The binder, an antibody Fv, covers a surface of helices and adjoining loops, rich in charged and polar side chains, on the VPS9 domain of human ankyrin repeat domain-containing protein 27. All structures here are modeled, and their effects on binding are estimates that no experiment has checked.

Target sequence: ASEDAAFNKITRSLQDLQQKDIGVKPEFSFNIPRAKRELAQLNKCTSPQQKLVCLRKVVQLITQSPSQRVNLETMCADDLLSVLLYLLVKTEIPNWMANLSYIKNFRFSSLAKDELGYCLTSFEAAIEYIRQGSLSAKP

Starting design: VH: QVQLVQSGAEVKKPGASVKVSCKASGYTSNDYTMHWVRQAPGQGLEWMGRIDFDDGGTKYAPRLQDRVTMTRDTSTSTVYMELSSLRSEDTAVYYCARISSGSDAYWGQGTTVTVSS VL: DVVMTQSPLSLPVTLGQPASISCKSSQSLLNYNGRSQLNWFQQRPGQSPRRLIYEGSNRDSGVPDRFSGSGSGTDFTLKISRVEAEDVGVYYCMQSGELPRTFGQGTRLEIK

Predicted structure:
């Protein structure tokens, strides 16, 4: 729809954006190429549940530590946001608003309080950040 | 300092294919997009497409979509542009370029491809 | 495709005098953040293009301050405040708001 056209115009203008321009820390970049490929499969998912599982897998990929050390800190919310912003800009999905509407109209008995709900909310926050014009490719 | 060094000039017959390479040096990250732009003799610039170096994702100009293929090799920091079914109107200088809104732009030196019978 | 139209196509200029090149797009290049997705490139004789201006008005590093870009939306101008001999070449605008990327026809700047 027109919301998707407006969003796509923003992301197309940012297609050459680099991770450093958004503030993605190098230690969180390890799985970004794989996460990007996983997110690109979103439109091949045929149900709201499958789409949520896709989003969860993306978040899992980018929050995984490359180290096996037990004392390794999890990434903070700002770090997660930075990676999701990069993925949203660099993964061309023409119908994000339609996908969100489709997923959100699906009823889950436990959606609001579980990992799937967290993943969805994290993507929604990143999408809104882009829509608000808060992201710039300007150095 | 980033430098983009392209392969040498090519002479091809109509119907053949050409593969031009573009090697990036002085760059430490796979996080960039490489564009290809060509320029026929005495003519302006025509965008051909782009490739994301990190995962190889591509977008091509619709006029060329059926004939152009872009690939990359992360181990050598090299991108490739292959144009098939060459015609005389494909005679041009072919450039690779990093054209990023948030970073300085860099262009290769150009590769002359001549298609003649 | 977004059509980019440059004028003039040929621009003879006396050394030391100002030069002005116009570029018009067939649709607005204005982004959500108020910046225009318009770039200016210089191609000196026998050389590869070089970007001068991005986002309508921002100079790339190493570009002399005699080059300036202005305009918004659909109408853009590249100005050279004092033309030098090294400025001879062809100047192109390019939109980066849509795929495919599209260039203007070019403006050939020459010294009279």
């Amino acid at each position: 729809a027109s919301e998707d056209a407006a969003f796509n115009k923003i992301t197309r203008s940012l297609q050459d954006l680099q991770q450093k321009d958004i503030g993605v820390k190098p230690e969180f970049s390890f799985n970004i190429p794989r996460a990007k490929r996983e997110l690109a499969q979103l439109n091949k998912c045929t149900s709201p549940q499958q789409k949520l599982v896709c989003l969860r897998k993306v978040v899992q990929l980018i929050t995984q530590s490359p180290s096996q050390r037990v004392n390794l800190e999890t990434m903070c919310a700002d770090d997660l946001l930075s990676v999701l912003l990069y993925l949203l800009v660099k993964t061309e999905i023409p119908n994000w608003m339609a996908n969100l509407s489709y997923i959100k109209n699906f009823r889950f008995s436990s959606l609001a309080k579980d990992e799937l709900g967290y993943c969805l909310t994290s993507f929604e926050a990143a999408i809104e950040y882009i829509r608000q014009g808060s992201l710039s490719a300007k150095p | 300092q980033v430098q983009l060094v392209q392969s040498g000039a090519e002479v091809k017959k109509p119907g053949a294919s050409v593969k031009v390479s573009c090697k990036a040096s002085g760059y430490t990250s796979n996080d960039y997009t490489m564009h290809w732009v060509r320029q026929a003799p005495g003519q302006g610039l025509e965008w051909m497409g782009r490739i994301d170096f990190d995962d190889g994702g591509t977008k091509y100009a619709p006029r060329l979509q059926d004939r152009v293929t872009m690939t990359r090799d992360t181990s050598t920091s090299t991108v490739y542009m292959e144009l098939s079914s060459l015609r005389s109107e494909d005679t041009a200088v072919y450039y690779c370029a990093r054209i990023s809104s948030g970073s300085d732009a860099y262009w290769g030196q150009g590769t002359t491809v001549t298609v003649s019978s | 495709d977004v059509v980019m139209t440059q004028s003039p196509l040929s621009l003879p200029v006396t050394l030391g005098q100002p030069a002005s090149i116009s570029c018009k797009s067939s649709q607005s290049l204005l982004n959500y953040n108020g910046r225009s997705q318009l770039n200016w490139f210089q191609q000196r004789p026998g050389q590869s293009p070089r970007r001068l201006i991005y986002e309508g008005s921002n100079r790339d590093s190493g570009v002399p301050d005699r080059f300036s870009g202005s305009g918004s939306g659909t109408d853009f101008t590249l100005k050279i405040s004092r033309v030098e001999a090294e400025d001879v070449g062809v100047y192109y605008c390019m939109q980066s708001g849509e795929l495919p990327r599209t260039f203007g026809q070019g403006t050939r700047l020459e010294i009279k």

Binder residues are marked heavy or light, and numbering is sequential along each chain. Each variant is built on and compared with the baseline, the best design so far. Its substitutions carry forward only if it becomes the new baseline.

What does heavy D55I do to predicted affinity for the target?

It lowers it. Heavy Asp55, in CDR-H2, lies against target Lys36 and forms a salt bridge with it. The variant cannot be placed reliably on the target, but isoleucine has no charge, so losing that pairing is a likely cost.

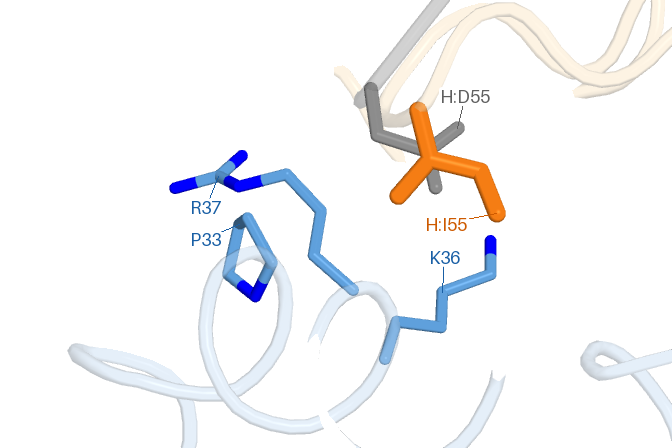
Heavy D55I, with the old side chain gray, the new one orange, and target Pro33, Lys36 and Arg37 blue. Only one of the repeated predictions is pictured each time, with dashes for its possible hydrogen bonds; the text follows the consensus of the predictions, so the two can differ.

With heavy R50T, heavy K59R and light G97E, which way does predicted binding move, if at all?

Downward. In the baseline's CDR-H2, heavy Arg50 hydrogen-bonds to target Gln15 and heavy Lys59 forms a salt bridge with target Glu92. Light Gly97, in CDR-L3, grazes target Arg12. Threonine may be too short to replace arginine, but the new contacts are uncertain and no substitution can be singled out.

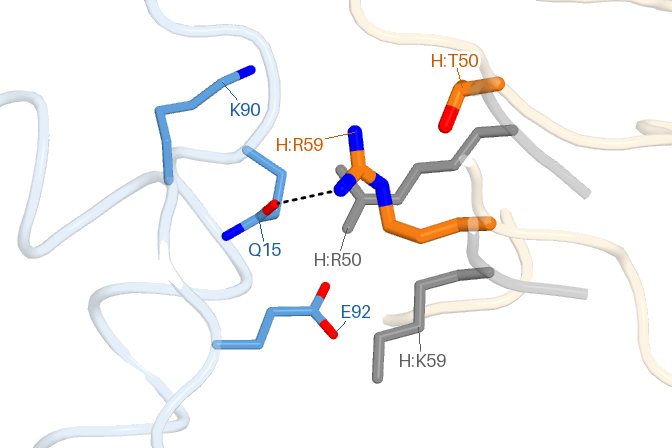
Heavy K59R and R50T with target Gln15, Lys90 and Glu92.

Is light N58K predicted to be better, worse or a tie?

Worse. Light Asn58, in CDR-L2, makes no consistent contact with the target, and the lysine's position is uncertain. The contacts do not explain this result.

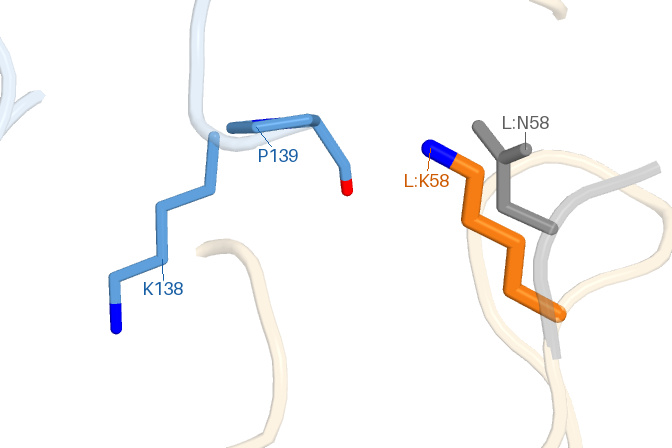
Light N58K with target Lys138 and Pro139.

What do light R35E, E98K and R101N together do to computed affinity?

They lower it. Light Arg35, in CDR-L1, hydrogen-bonds to target Ser136. In CDR-L3, light Glu98 forms a salt bridge with target Arg12, while light Arg101 brushes target Gln15 and Asp16. A lysine facing Arg12 could turn attraction into repulsion, though this is an inference from combined changes without a dependable structure.

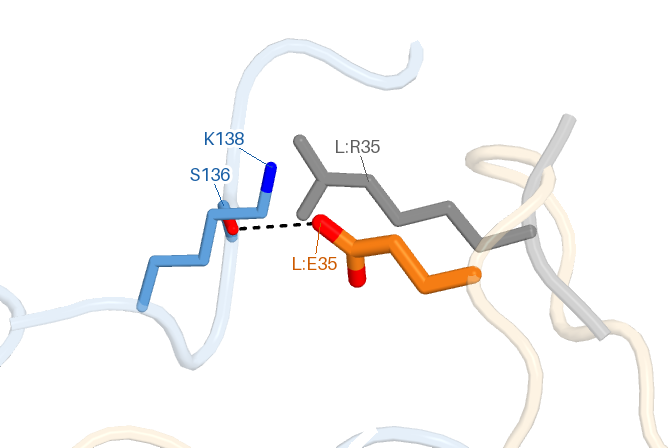
Light R35E with target Ser136 and Lys138.

For heavy I99L, what is the direction of any change in modeled binding?

Downward. Heavy Ile99, in CDR-H3, only skims target Asp16, and the variant's geometry is unresolved. Leucine's different branching might alter the loop's shape, but the contacts offer no explanation.

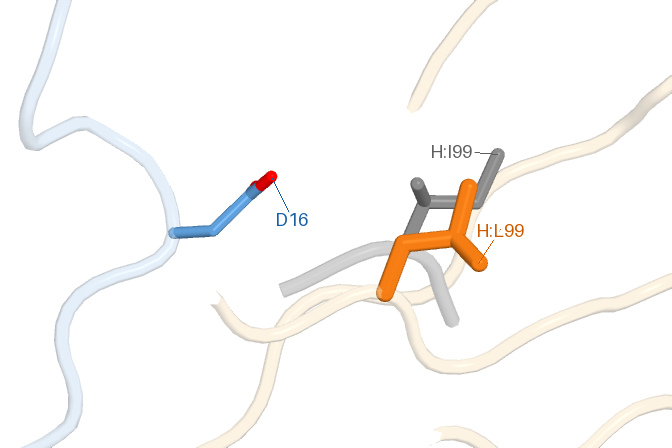
Heavy I99L with target Asp16.

Which prediction fits heavy Y27T: better, worse or tie?

A tie, roughly, so the baseline stays. Heavy Tyr27, in CDR-H1, has no lasting hold on the target, which may be why removing its ring matters little. Where the threonine sits is unclear.

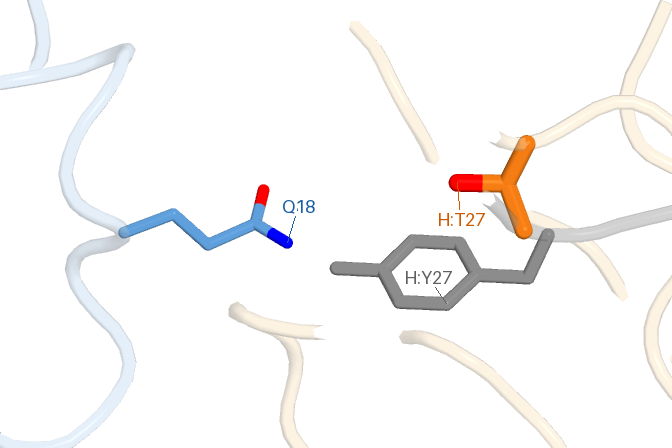
Heavy Y27T with target Gln18.

What happens to expected affinity with heavy Y27S, heavy D31R and light Y54F?

It falls. Heavy Tyr27 has no regular partner, and light Tyr54, in the framework, rests against target Pro139. Heavy Asp31, in CDR-H1, nestles against target Gln18, Gln19 and Tyr86 and hydrogen-bonds with each. A long, positive arginine may fit poorly there, but no trustworthy structure emerges and its effect is not isolated.

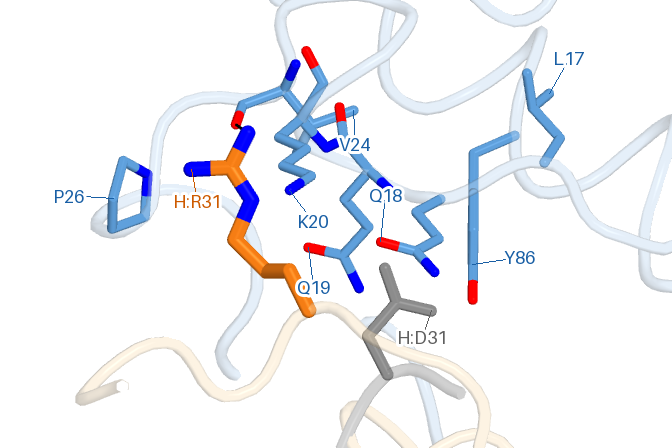
Heavy D31R with target residues including Gln18, Gln19, Lys20 and Tyr86.

For light R35K, which way, if any, does predicted binding shift?

Slightly upward, and this variant becomes the baseline. Light Arg35 hydrogen-bonds to target Ser136, whereas lysine keeps the charge without a stable partner. Heavy Ser100 also loses its hydrogen bond to the backbone of target Asp16. These losses leave the small gain unexplained.

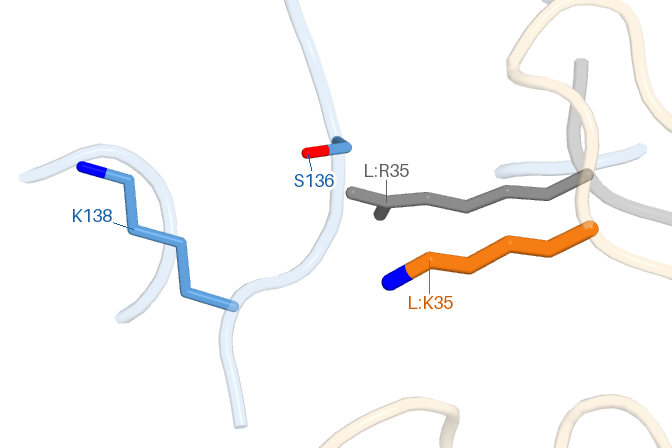
Light R35K with target Ser136 and Lys138.

Is heavy R50Q with light L30Q computed to be better, worse or a tie?

Worse. Heavy Arg50 hydrogen-bonds to target Gln15, while light Leu30, in CDR-L1, just reaches target Lys9. A shorter, neutral glutamine may miss Gln15, although the new arrangement is uncertain and either substitution could be responsible.

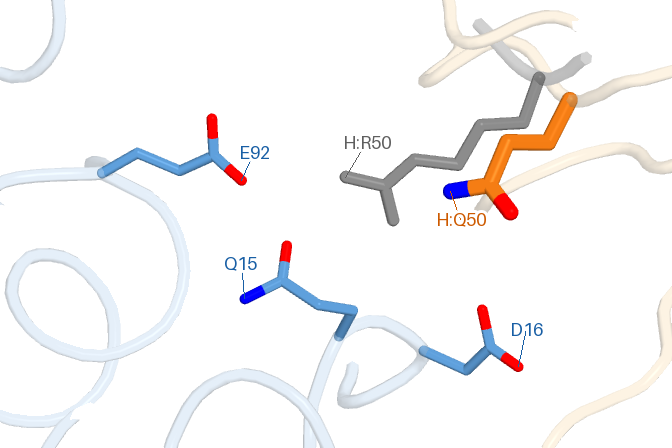
Heavy R50Q with target Gln15, Asp16 and Glu92.

What do heavy D52R and light Y32M do to predicted affinity?

They lower it sharply. Heavy Asp52, in CDR-H2, forms salt bridges with target Lys36 and Lys90. Light Tyr32, in CDR-L1, lies against target Ile10 and Gly133 and hydrogen-bonds to the backbone of target Leu135. Repulsion between the new arginine and those lysines is a plausible cause, but the variant has no reliable model and the methionine may contribute.

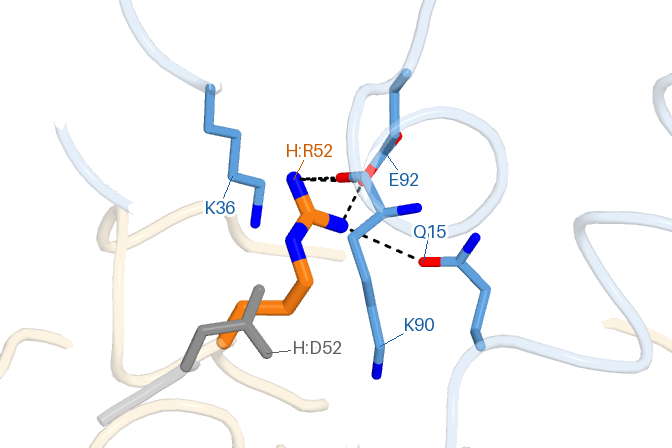
Heavy D52R with target Gln15, Lys36, Lys90 and Glu92.

For light Y32S with light K35R, what is the direction of any change in computed binding?

Strongly upward, making this the baseline. Light Ser32 gives up the tyrosine's packing and hydrogen bond and only grazes target Ala6 and Ile10. The restored light Arg35 hydrogen-bonds to the backbone of target Gly133 and leans on target Ser136.

Elsewhere, light Asn31 now meets target Lys9 and heavy Tyr32 meets target Gln18. Heavy Asp31 bonds to Gln18 through its side chain instead of its backbone and loses its bond to target Tyr86, while heavy Asp52 loses its salt bridge to target Lys90.

Because K35R undoes the earlier substitution, light Y32S alone separates this design from the start and earns the credit. Removing the bulky ring may let the whole interface settle differently.

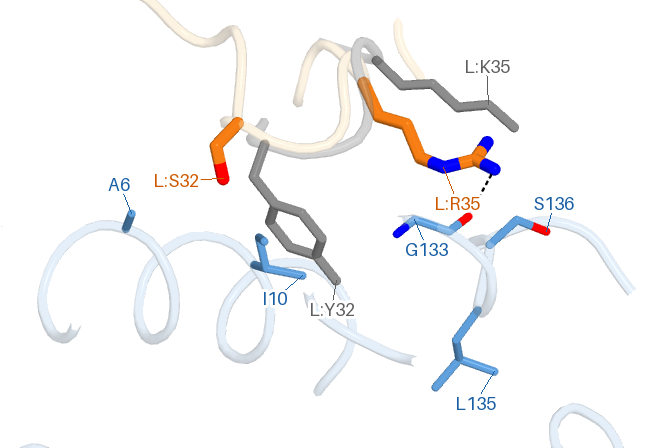
Light Y32S and K35R, with the old binder laid onto the new pose, beside target Ala6, Ile10, Gly133, Leu135 and Ser136.

Is the prediction for light R101Y better, worse or a tie?

About a tie, so it is not kept. Light Arg101 brushes target Arg12 in this baseline, and the tyrosine instead brushes target Asp16. Heavy Ser103 gains a hydrogen bond to target Asp21, but exchanging marginal contacts seems to achieve little.

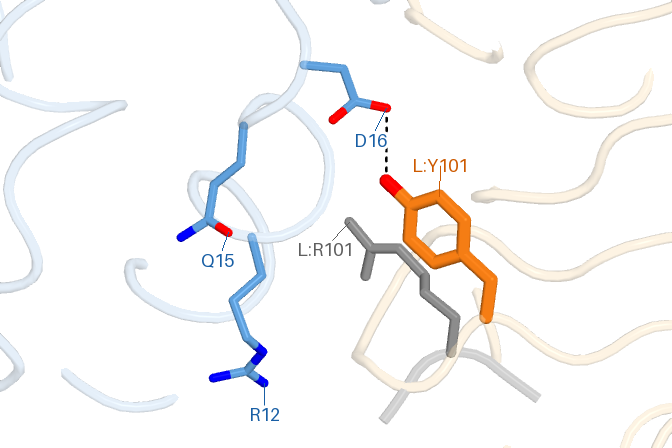
Light R101Y with target Arg12, Gln15 and Asp16.

What does light N31L do to modeled affinity?

It leaves it about unchanged, and the baseline stands. At this CDR-L1 position, both asparagine and leucine lie against target Lys9 and Ile10. Gains elsewhere, including a hydrogen bond from heavy Ser101 to the backbone of target Asp16, may offset losses such as that of light Glu55's bond to the backbone of target Ala137.

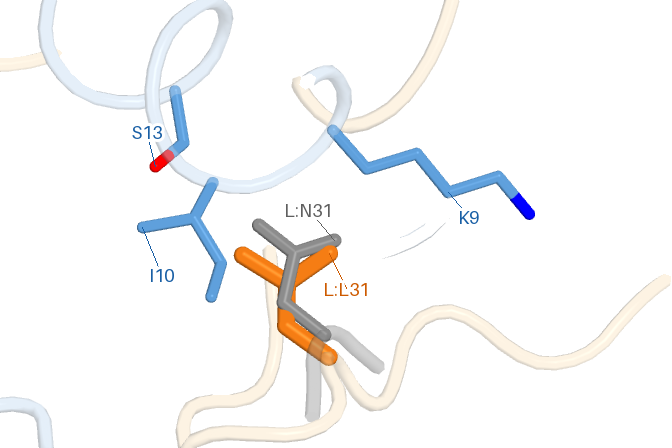
Light N31L with target Lys9, Ile10 and Ser13.

With heavy T33V, heavy G102L and light N31L, which way does predicted binding go, if it moves?

Upward, and all three substitutions are kept. Heavy Val33, in CDR-H1, rests on target Asp16 as the threonine does, and light Leu31 retains the contacts with target Lys9 and Ile10. In CDR-H3, heavy Gly102 has no consistent partner, whereas leucine fits against target Leu14, Leu17, Asp21, Ser136 and Ala137. Heavy Asp52 regains its salt bridge to target Lys90, while losses include heavy Asp31's hydrogen bond to target Gln18.

Covering the target's leucines with a nonpolar side chain is the likeliest explanation, but heavy G102L is never tested alone.

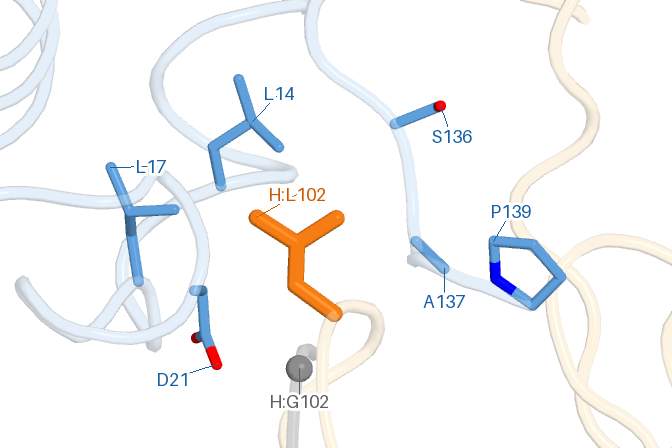
Heavy G102L with target Leu14, Leu17, Asp21, Ser136, Ala137 and Pro139.

This last variant is the best overall, carrying heavy T33V and G102L with light N31L and Y32S. It is predicted to bind far better than the start, with moderate confidence in the modeled interface.

Final design: VH: QVQLVQSGAEVKKPGASVKVSCKASGYTSNDYVMHWVRQAPGQGLEWMGRIDFDDGGTKYAPRLQDRVTMTRDTSTSTVYMELSSLRSEDTAVYYCARISSLSDAYWGQGTTVTVSS VL: DVVMTQSPLSLPVTLGQPASISCKSSQSLLLSNGRSQLNWFQQRPGQSPRRLIYEGSNRDSGVPDRFSGSGSGTDFTLKISRVEAEDVGVYYCMQSGELPRTFGQGTRLEIK

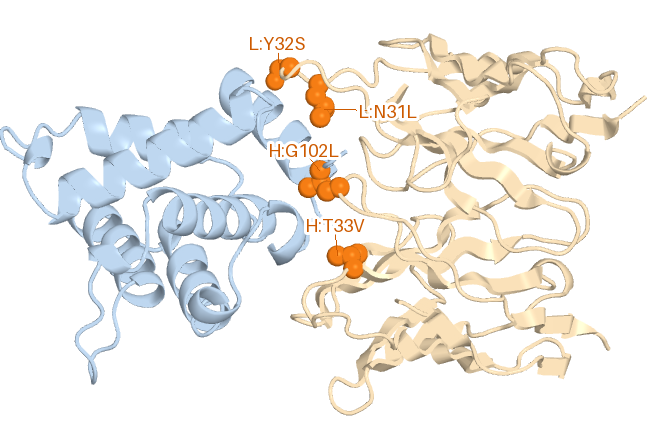
The whole final complex, with the target pale blue, the binder pale orange, and side chains that differ from the start as orange spheres.

The predictions favor acidic side chains facing the target's basic ones: heavy Asp52 at Lys90, heavy Asp55 at Lys36 and light Glu98 at Arg12. Hydrogen-bonding residues complete the polar interface, with heavy His35 at target Asp16, heavy Arg98 at target Gln18, heavy Asp31 at target Gln19, and light Arg35 at target Gly133 and Ser136.

For shape, they favor a small serine over tyrosine at light 32 and, less certainly, a nonpolar leucine at heavy 102 against target Leu14 and Leu17. Light 31 accepts asparagine or leucine. They disfavor heavy D55I, heavy I99L and light N58K individually. On the evidence of combined substitutions only, they also argue against shortening heavy Arg50 or putting positive charge at heavy 31, heavy 52 or light 98.